# A nanobody against a Paenibacillus flagellar chaperone

The target is a chaperone of the flagellar biosynthesis/type III secretory pathway from Paenibacillus. The site comprises two helical stretches and their adjoining loops, which present nonpolar side chains, charged groups and exposed backbone.

Target sequence: MSAAPIVEVLSRMEDMYSELVRIGEAKTQVIIQNDIDSLVKLSQQESKCLKQLASLEQERGEAVRSFLQSKGIKSQLKLTVTEITKLIFDANERQEMLAVQERIRVVLEKLKFINDHNQTLIQQSIHFVEYQLNLHIDYSDQDMLYRRPEQAAPQFSRPGMMDTRA

Starting nanobody (VHH) sequence: DVQLVESGGGLVQAGGSLRLSCAASGFTGRELALYWGRQAPGKGREWVSGIDAQSGDTAYASSVKGRFTISRDNAKNTLYLQMNNLKPEDTALYYCARLVRDRDGGELDLYWGQGTQVTVSS

Predicted starting complex, target first:
Amino acid sequence: MSAAPIVEVLSRMEDMYSELVRIGEAKTQVIIQNDIDSLVKLSQQESKCLKQLASLEQERGEAVRSFLQSKGIKSQLKLTVTEITKLIFDANERQEMLAVQERIRVVLEKLKFINDHNQTLIQQSIHFVEYQLNLHIDYSDQDMLYRRPEQAAPQFSRPGMMDTRA
Amino acid sequence: DVQLVESGGGLVQAGGSLRLSCAASGFTGRELALYWGRQAPGKGREWVSGIDAQSGDTAYASSVKGRFTISRDNAKNTLYLQMNNLKPEDTALYYCARLVRDRDGGELDLYWGQGTQVTVSS
């Protein structure tokens, strides 16, 4: 009836969040360098980590349910880590839970900072590209010869630069 | 405010039996579970047994499974712990506790009684 299975899942989630931090730090450099191919590869790695985190969240829910059942609670309660900690009587187990909770809090704060920073950098790059396009359109209109218009499919957004809001 | 008062502790020889009682002033209906815990000299508090307040399902620590039985008398607002085949390592201060969510949207809290001493001689 230990809380160790919950701590184990949370530790694996910490590993995945730490991997997302490393990916985010690498993304910062490739955004600055306008290296679209590397950005796509890093975004694919990020997506794999997010899928693993979704699976780990389900494992966490099952571990919590098993722990509650071992404590004589049959209902499906959604508890915070703080509330689960109140059910842990053993001081060592409680300290392990609190420690992993603190490590996750710290890594999530770092991840939030990196994601906000990368989003800002991507928005700046989008605005710069839009400014350059407006300059080229204004100057090019002076040199155009009349041509009969052909029906063309509407132009659409650039890959990679438009997928930064997630 | 619900008060919990444990009784039934005492001195008993190894292999003997005791029945602990935990009288409550009145349950609020917000209890999720009722527990027995214990604290041996020089050790931290240990969860012993629990009963789901709604379903009546029971659970036990591995160290007491098969020897201890938790039960509840709702009419008397009393929680019991029948302890059989007692061992010297069962010597501890025994507490009952209520696990509640005190109000809508409130956090879970665990409220303890004062405890009753059980001493098992070899």

Residues are numbered sequentially along each chain, without an antibody numbering scheme. At the outset, the binder's Tyr35 and Asp52 meet the target between Lys71 and Lys74, while its third complementarity-determining region (CDR3) lies against target Ile73, Leu79, Glu83, Lys86 and Leu87. Binder Trp47, Leu110 and Trp112 gather around target Phe89.

All structures and effects on binding described here come from computation, not experiment. Each trial is compared with the parent sequence, meaning the best design up to that point.

## Trial 1: D52E

The D52E swap in CDR2 is predicted to leave binding about the same. Binder Asp52 forms a backbone-to-backbone hydrogen bond with target Gly72 and also bonds to the backbone of target Lys74. Glutamate, longer by a methylene group, instead rests against target Ile73 and hydrogen-bonds to Ser75, while binder Asp57 gains contact with target Lys74. One set of loop contacts apparently substitutes for the other. The parent sequence keeps Asp52.

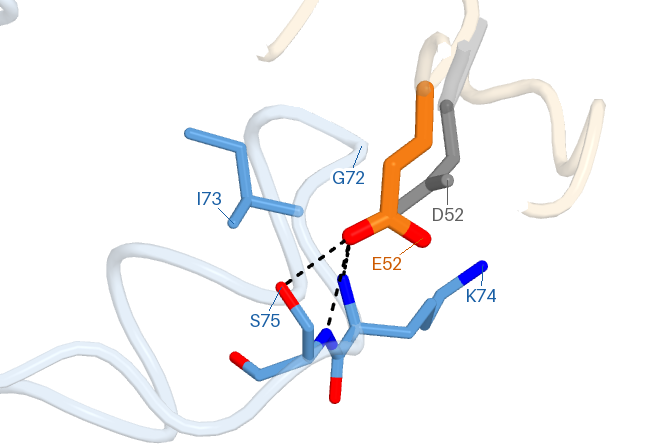
D52E beside target Gly72, Ile73, Lys74 and Ser75, with the old side chain in gray, the new one in orange and target residues in blue. Throughout, dashed lines are the polar contacts of just the one model drawn; the text counts only contacts that most of the models share.

## Trial 2: G50K+A59Y+L99F

Together, G50K+A59Y+L99F are predicted to impair binding severely. In the parent sequence, Gly50 and Ala59 of CDR2 only graze the region around target Lys71, and Leu99 of CDR3 rests on target Ile73 and Leu87. The variant cannot be placed reliably on the target, so its contacts offer no explanation. Crowding from the larger side chains is plausible, but no single swap can be blamed, and the set is dropped.

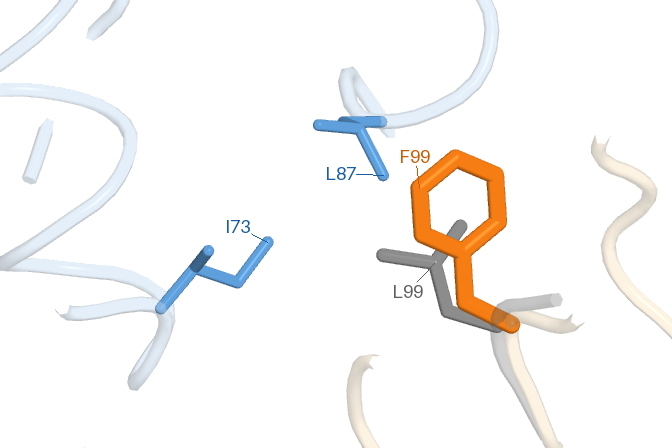
L99F near target Ile73 and Leu87, with the variant superimposed on the earlier design's pose.

## Trial 3: D52E+R103E+G105T

With D52E+R103E+G105T, predicted binding is essentially unchanged. Binder Glu52 again reaches target Ile73 and Ser75, this time retaining the bond to the backbone of target Lys74. CDR3 positions 103 and 105 make no lasting contact with the target before or after, which probably explains why even a charge reversal is tolerated. None of the swaps is kept.

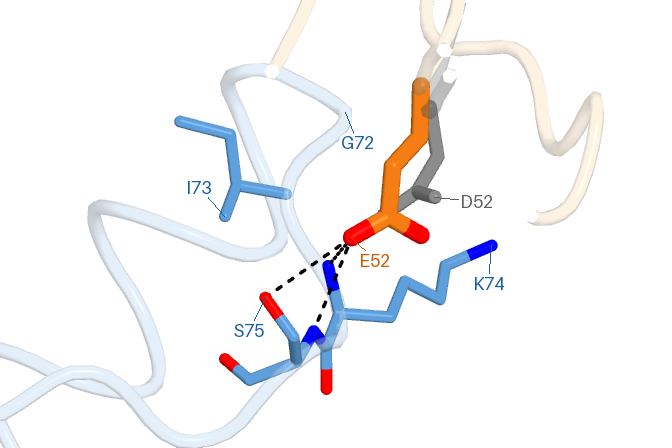
D52E with target Gly72, Ile73, Lys74 and Ser75.

## Trial 4: Y35F

The Y35F swap in CDR1 is predicted to improve binding. Binder Tyr35 lies against target Lys71 and hydrogen-bonds to its backbone. Phenylalanine gives up that bond but touches target Ile73 and Leu87 as well as Lys71. Nearby, binder Ala33 gains contact with target Ile73 as binder Leu99 loses it, and binder Ala59 meets target Lys71.

Without its hydroxyl, the ring seems free to settle among nonpolar groups. A buried hydroxyl must shed its water, and a hydrogen bond does not always repay that cost. Phe35 enters the parent sequence.

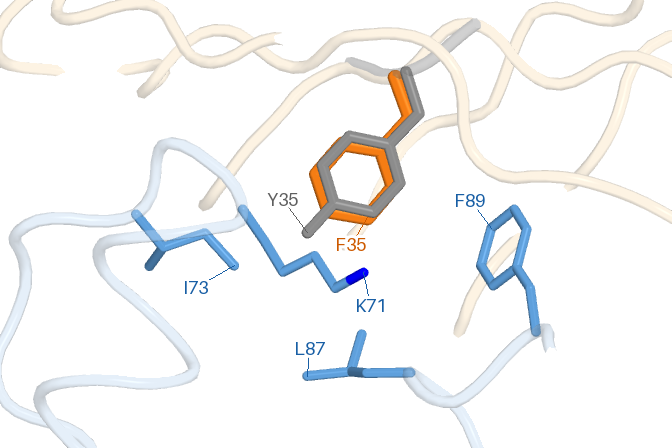
Y35F with target Lys71, Ile73, Leu87 and Phe89.

## Trial 5: D52T

D52T is predicted to impair binding. The hydrogen bonds from binder Asp52 to the target loop disappear, and threonine only brushes target Gly72 and Ile73. Binder Phe35 also trades its contact with target Ile73 for one with Phe89. Although polar, threonine branches close to the backbone and lacks a carboxylate, so it may be unable to engage the loop as aspartate and glutamate do. Asp52 stays.

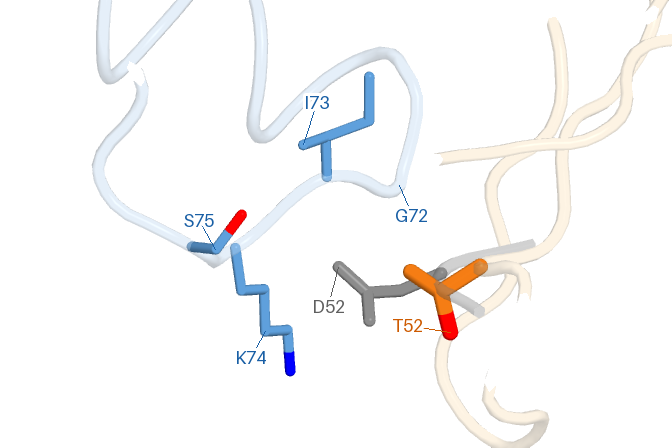
D52T beside target Gly72, Ile73, Lys74 and Ser75.

## Trial 6: D52I

At the same position, D52I is predicted to impair binding greatly. No dependable bound arrangement emerges, so the fate of the bonds to target Gly72 and Lys74 cannot be seen. Isoleucine is branched like threonine, and its side chain cannot hydrogen-bond at all. The series suggests that this stretch of exposed backbone prefers a carboxylate partner. The swap is discarded.

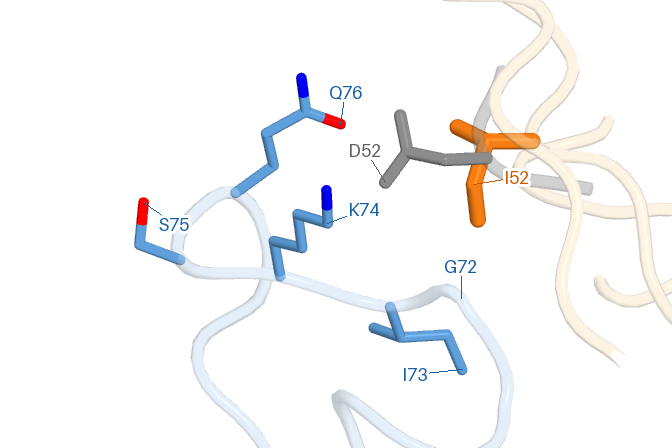
D52I with the target loop from Gly72 to Gln76.

## Trial 7: R101E

The charge reversal R101E in CDR3 is predicted to impair binding. Binder Arg101 forms a salt bridge with target Glu83, whereas glutamate finds no stable partner. Binder Glu107 also loses its salt bridge to target Lys86, and binder Leu110 leaves target Phe89, although binder Asp52 gains packing against target Lys74. Replacing attraction with repulsion near target Glu83 may unsettle much of CDR3. Arg101 is retained.

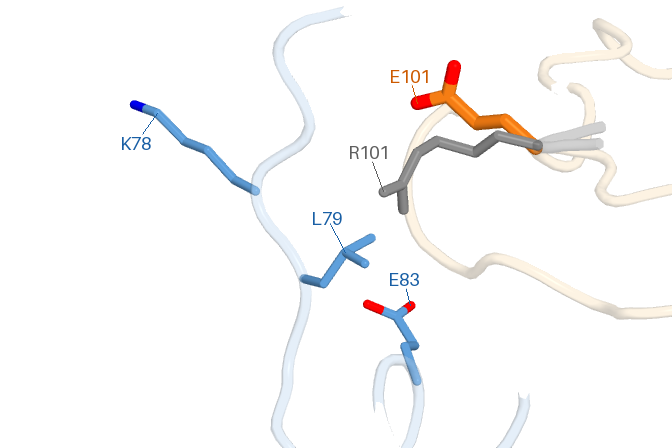
R101E with target Lys78, Leu79 and Glu83.

## Trial 8: L99F

On its own, L99F is predicted to improve binding. In the parent sequence, Leu99 packs only against target Leu87. Phenylalanine spans target Ile73, Leu79 and Leu87, and binder Asp109 adds packing against target Lys86. The broader ring probably covers this hydrophobic patch more completely.

The same swap appears in trial 2, with two companions and Tyr35 still present, so a poor combined result need not condemn each member. Phe99 is carried forward.

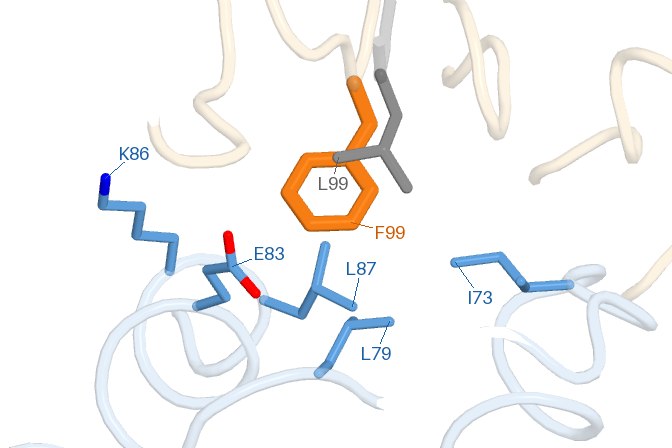
L99F with target Ile73, Leu79, Glu83, Lys86 and Leu87.

## Trial 9: F35Y+Q54G+F99L

The combination F35Y+Q54G+F99L is predicted to impair binding sharply. Binder Tyr35 regains its bond to the backbone of target Lys71 but lets go of Ile73 and Leu87, and binder Leu99 falls short of target Leu79. Packing by binder Ala33, Ala59 and Asp109 is also lost. Binder position 54 has no persistent contact in either form. Undoing two favorable swaps probably explains much of the decline, though a contribution from Q54G cannot be excluded. The parent sequence stands.

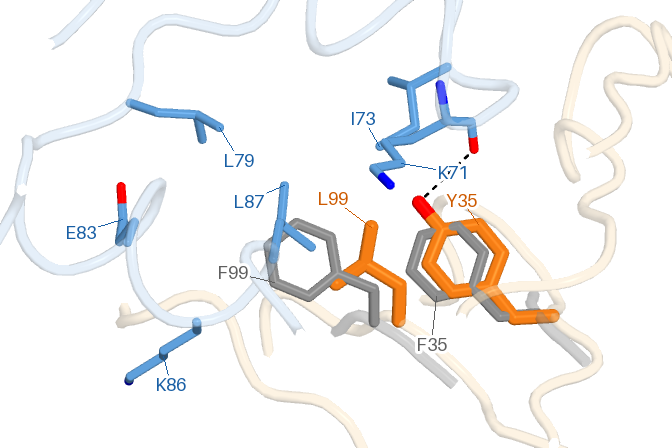
F35Y and F99L with target Lys71, Ile73, Leu79, Glu83, Lys86 and Leu87.

## Trial 10: G50P+I51L+D57L

In CDR2, G50P+I51L+D57L is predicted to impair binding by a wide margin. Beforehand, binder Gly50 and Ile51 lightly touch the target around Gly72, while binder Asp57 lies against target Lys74 and forms a salt bridge with it. The variant yields no trustworthy complex. Leucine cannot preserve that charge pair, and proline may distort the binder's backbone, but these effects cannot be separated. All three swaps are set aside.

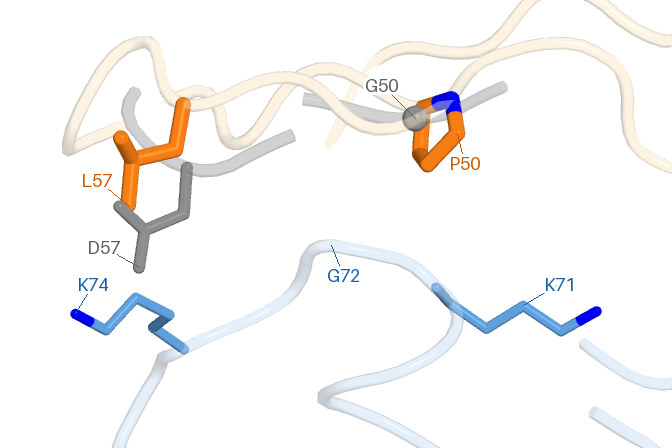
D57L and G50P with target Lys71, Gly72 and Lys74.

## Trial 11: E107D

E107D makes little difference to predicted binding. Binder Glu107 forms a salt bridge with target Lys86, whereas the shorter aspartate loses it and sits near the like charge of target Glu83. These contacts would suggest a penalty and do not explain the neutral result. Perhaps the bridge matters little because binder Asp109 also pairs with that lysine. The parent sequence is unchanged.

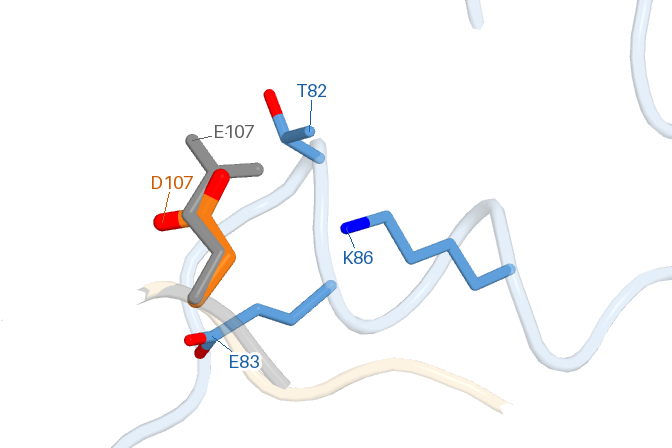
E107D with target Thr82, Glu83 and Lys86.

## Trial 12: G50R+I51M+E107D

The set G50R+I51M+E107D is predicted to impair binding heavily. The variant's position on the target is too uncertain for new contacts to be read. Since E107D alone is about neutral, suspicion falls on binder positions 50 and 51, which previously skim target Lys71 and Gly72. Every replacement of binder Gly50 so far accompanies a large loss, suggesting limited room there, although none is tested alone. The set is not adopted.

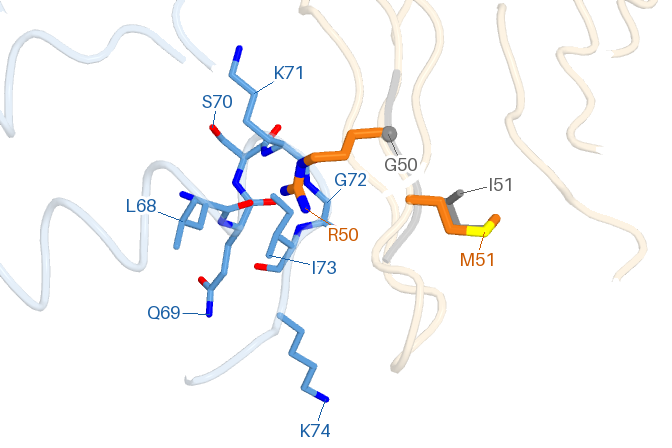
G50R and I51M beside target Leu68 through Lys74, with the variant superimposed on the earlier design's pose.

## Trial 13: F35Y

By itself, F35Y is predicted to impair binding strongly. Binder Tyr35 bonds to the backbone of target Lys71 and touches Lys71, Leu87 and Phe89, but loses Ile73. Binder Ala59 also parts from target Lys71. This trial isolates the hydroxyl and supports the inference from trial 4 that a close nonpolar fit is worth more here than the hydrogen bond. Phe35 remains.

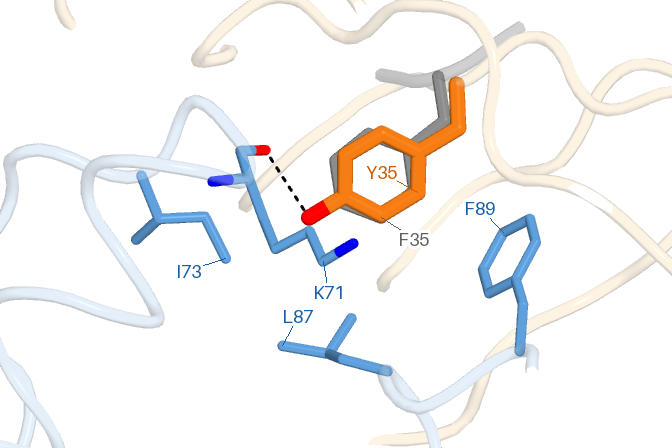
F35Y with target Lys71, Ile73, Leu87 and Phe89.

## Trial 14: F99Y+E107K+L108A

In CDR3, F99Y+E107K+L108A is predicted to improve binding. Binder Tyr99 keeps the ring contacts with target Ile73, Leu79 and Leu87 and adds a hydrogen bond to the backbone of Glu83. Binder Lys107 gives up the bridge to target Lys86 and only grazes Glu83. Binder Ala108 retains packing and a backbone hydrogen bond with target Glu83, but loses leucine's contacts with target Leu79 and Lys86.

Unlike the hydroxyl at binder position 35, this one gains a partner without sacrificing any ring contact. That may help, as may the added positive charge near target Glu83, but no swap can be credited individually. All three join the parent sequence.

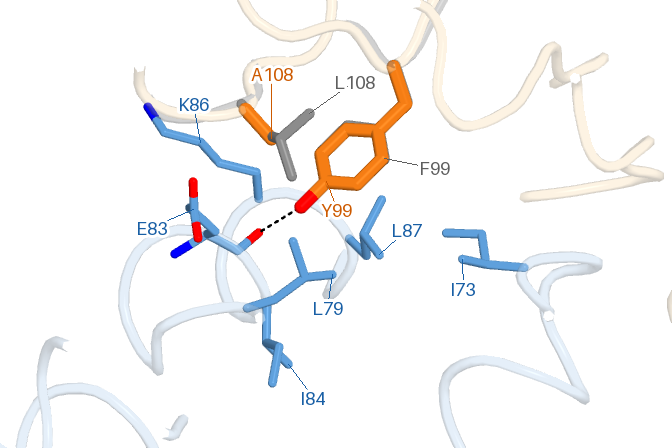
F99Y and L108A with target Ile73, Leu79, Glu83, Ile84, Lys86 and Leu87.

## Trial 15: Y99V

The Y99V swap is predicted to impair binding severely. Valine reaches only target Leu87, forfeiting Ile73, Leu79 and the bond to the Glu83 backbone. Binder Leu32 and Gln54 lose contact with target Gln76 and Ser75, respectively, and the salt bridge from binder Asp57 to target Lys74 breaks. A new contact between binder Phe35 and target Phe89 does not compensate. The small side chain probably leaves the hydrophobic patch underfilled and loosens the hold on the neighboring loop. Tyr99 is kept.

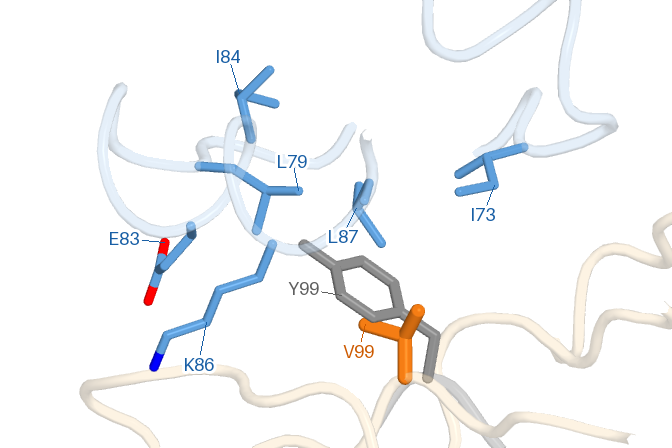
Y99V with target Ile73, Leu79, Glu83, Ile84, Lys86 and Leu87.

## The resulting design and the target's preferences

The best design overall is that of trial 14, which differs from the start by Y35F+L99Y+E107K+L108A. It is predicted to bind far better than the starting nanobody, and its interface is modelled with confidence.

Final sequence: DVQLVESGGGLVQAGGSLRLSCAASGFTGRELALFWGRQAPGKGREWVSGIDAQSGDTAYASSVKGRFTISRDNAKNTLYLQMNNLKPEDTALYYCARYVRDRDGGKADLYWGQGTQVTVSS

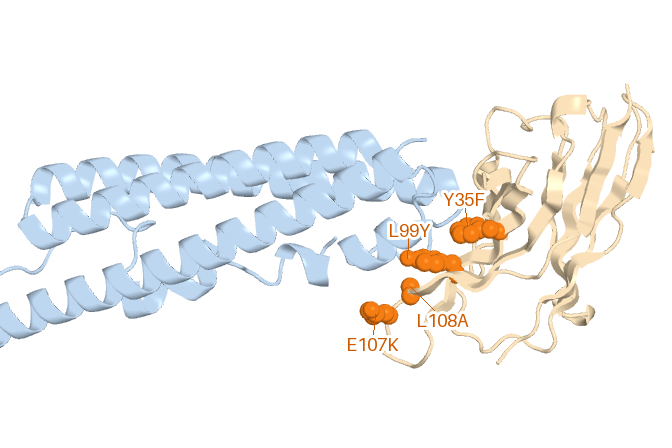
The whole final complex, with the target in pale blue, the binder in pale orange and the side chains that differ from the start as orange spheres.

The predictions favor a pair of aromatic rings over the patch formed by target Ile73, Leu79 and Leu87. Binder position 35 does best with phenylalanine, and position 99 with phenylalanine or tyrosine, the latter tested only together with Lys107 and Ala108. Binder Trp47, Leu110 and Trp112 extend the nonpolar contact to target Phe89, though they are never varied.

Around this core, the predictions favor a carboxylate at binder position 52, facing the target loop from Gly72 to Ser75, and arginine at position 101, opposite target Glu83. Binder Asp57 and Asp109 pair with target Lys74 and Lys86, respectively, although their separate contributions are untested. The salt bridge from binder position 107 appears dispensable, and alanine suffices at 108 in the final combination.

The changes to avoid in the binder, on this computed evidence, are a ring hydroxyl at 35, a smaller aliphatic side chain at 99, threonine or isoleucine at 52 and a negative charge at 101. Glycine is the safest choice at 50, with the caution that its replacements are seen only alongside other swaps.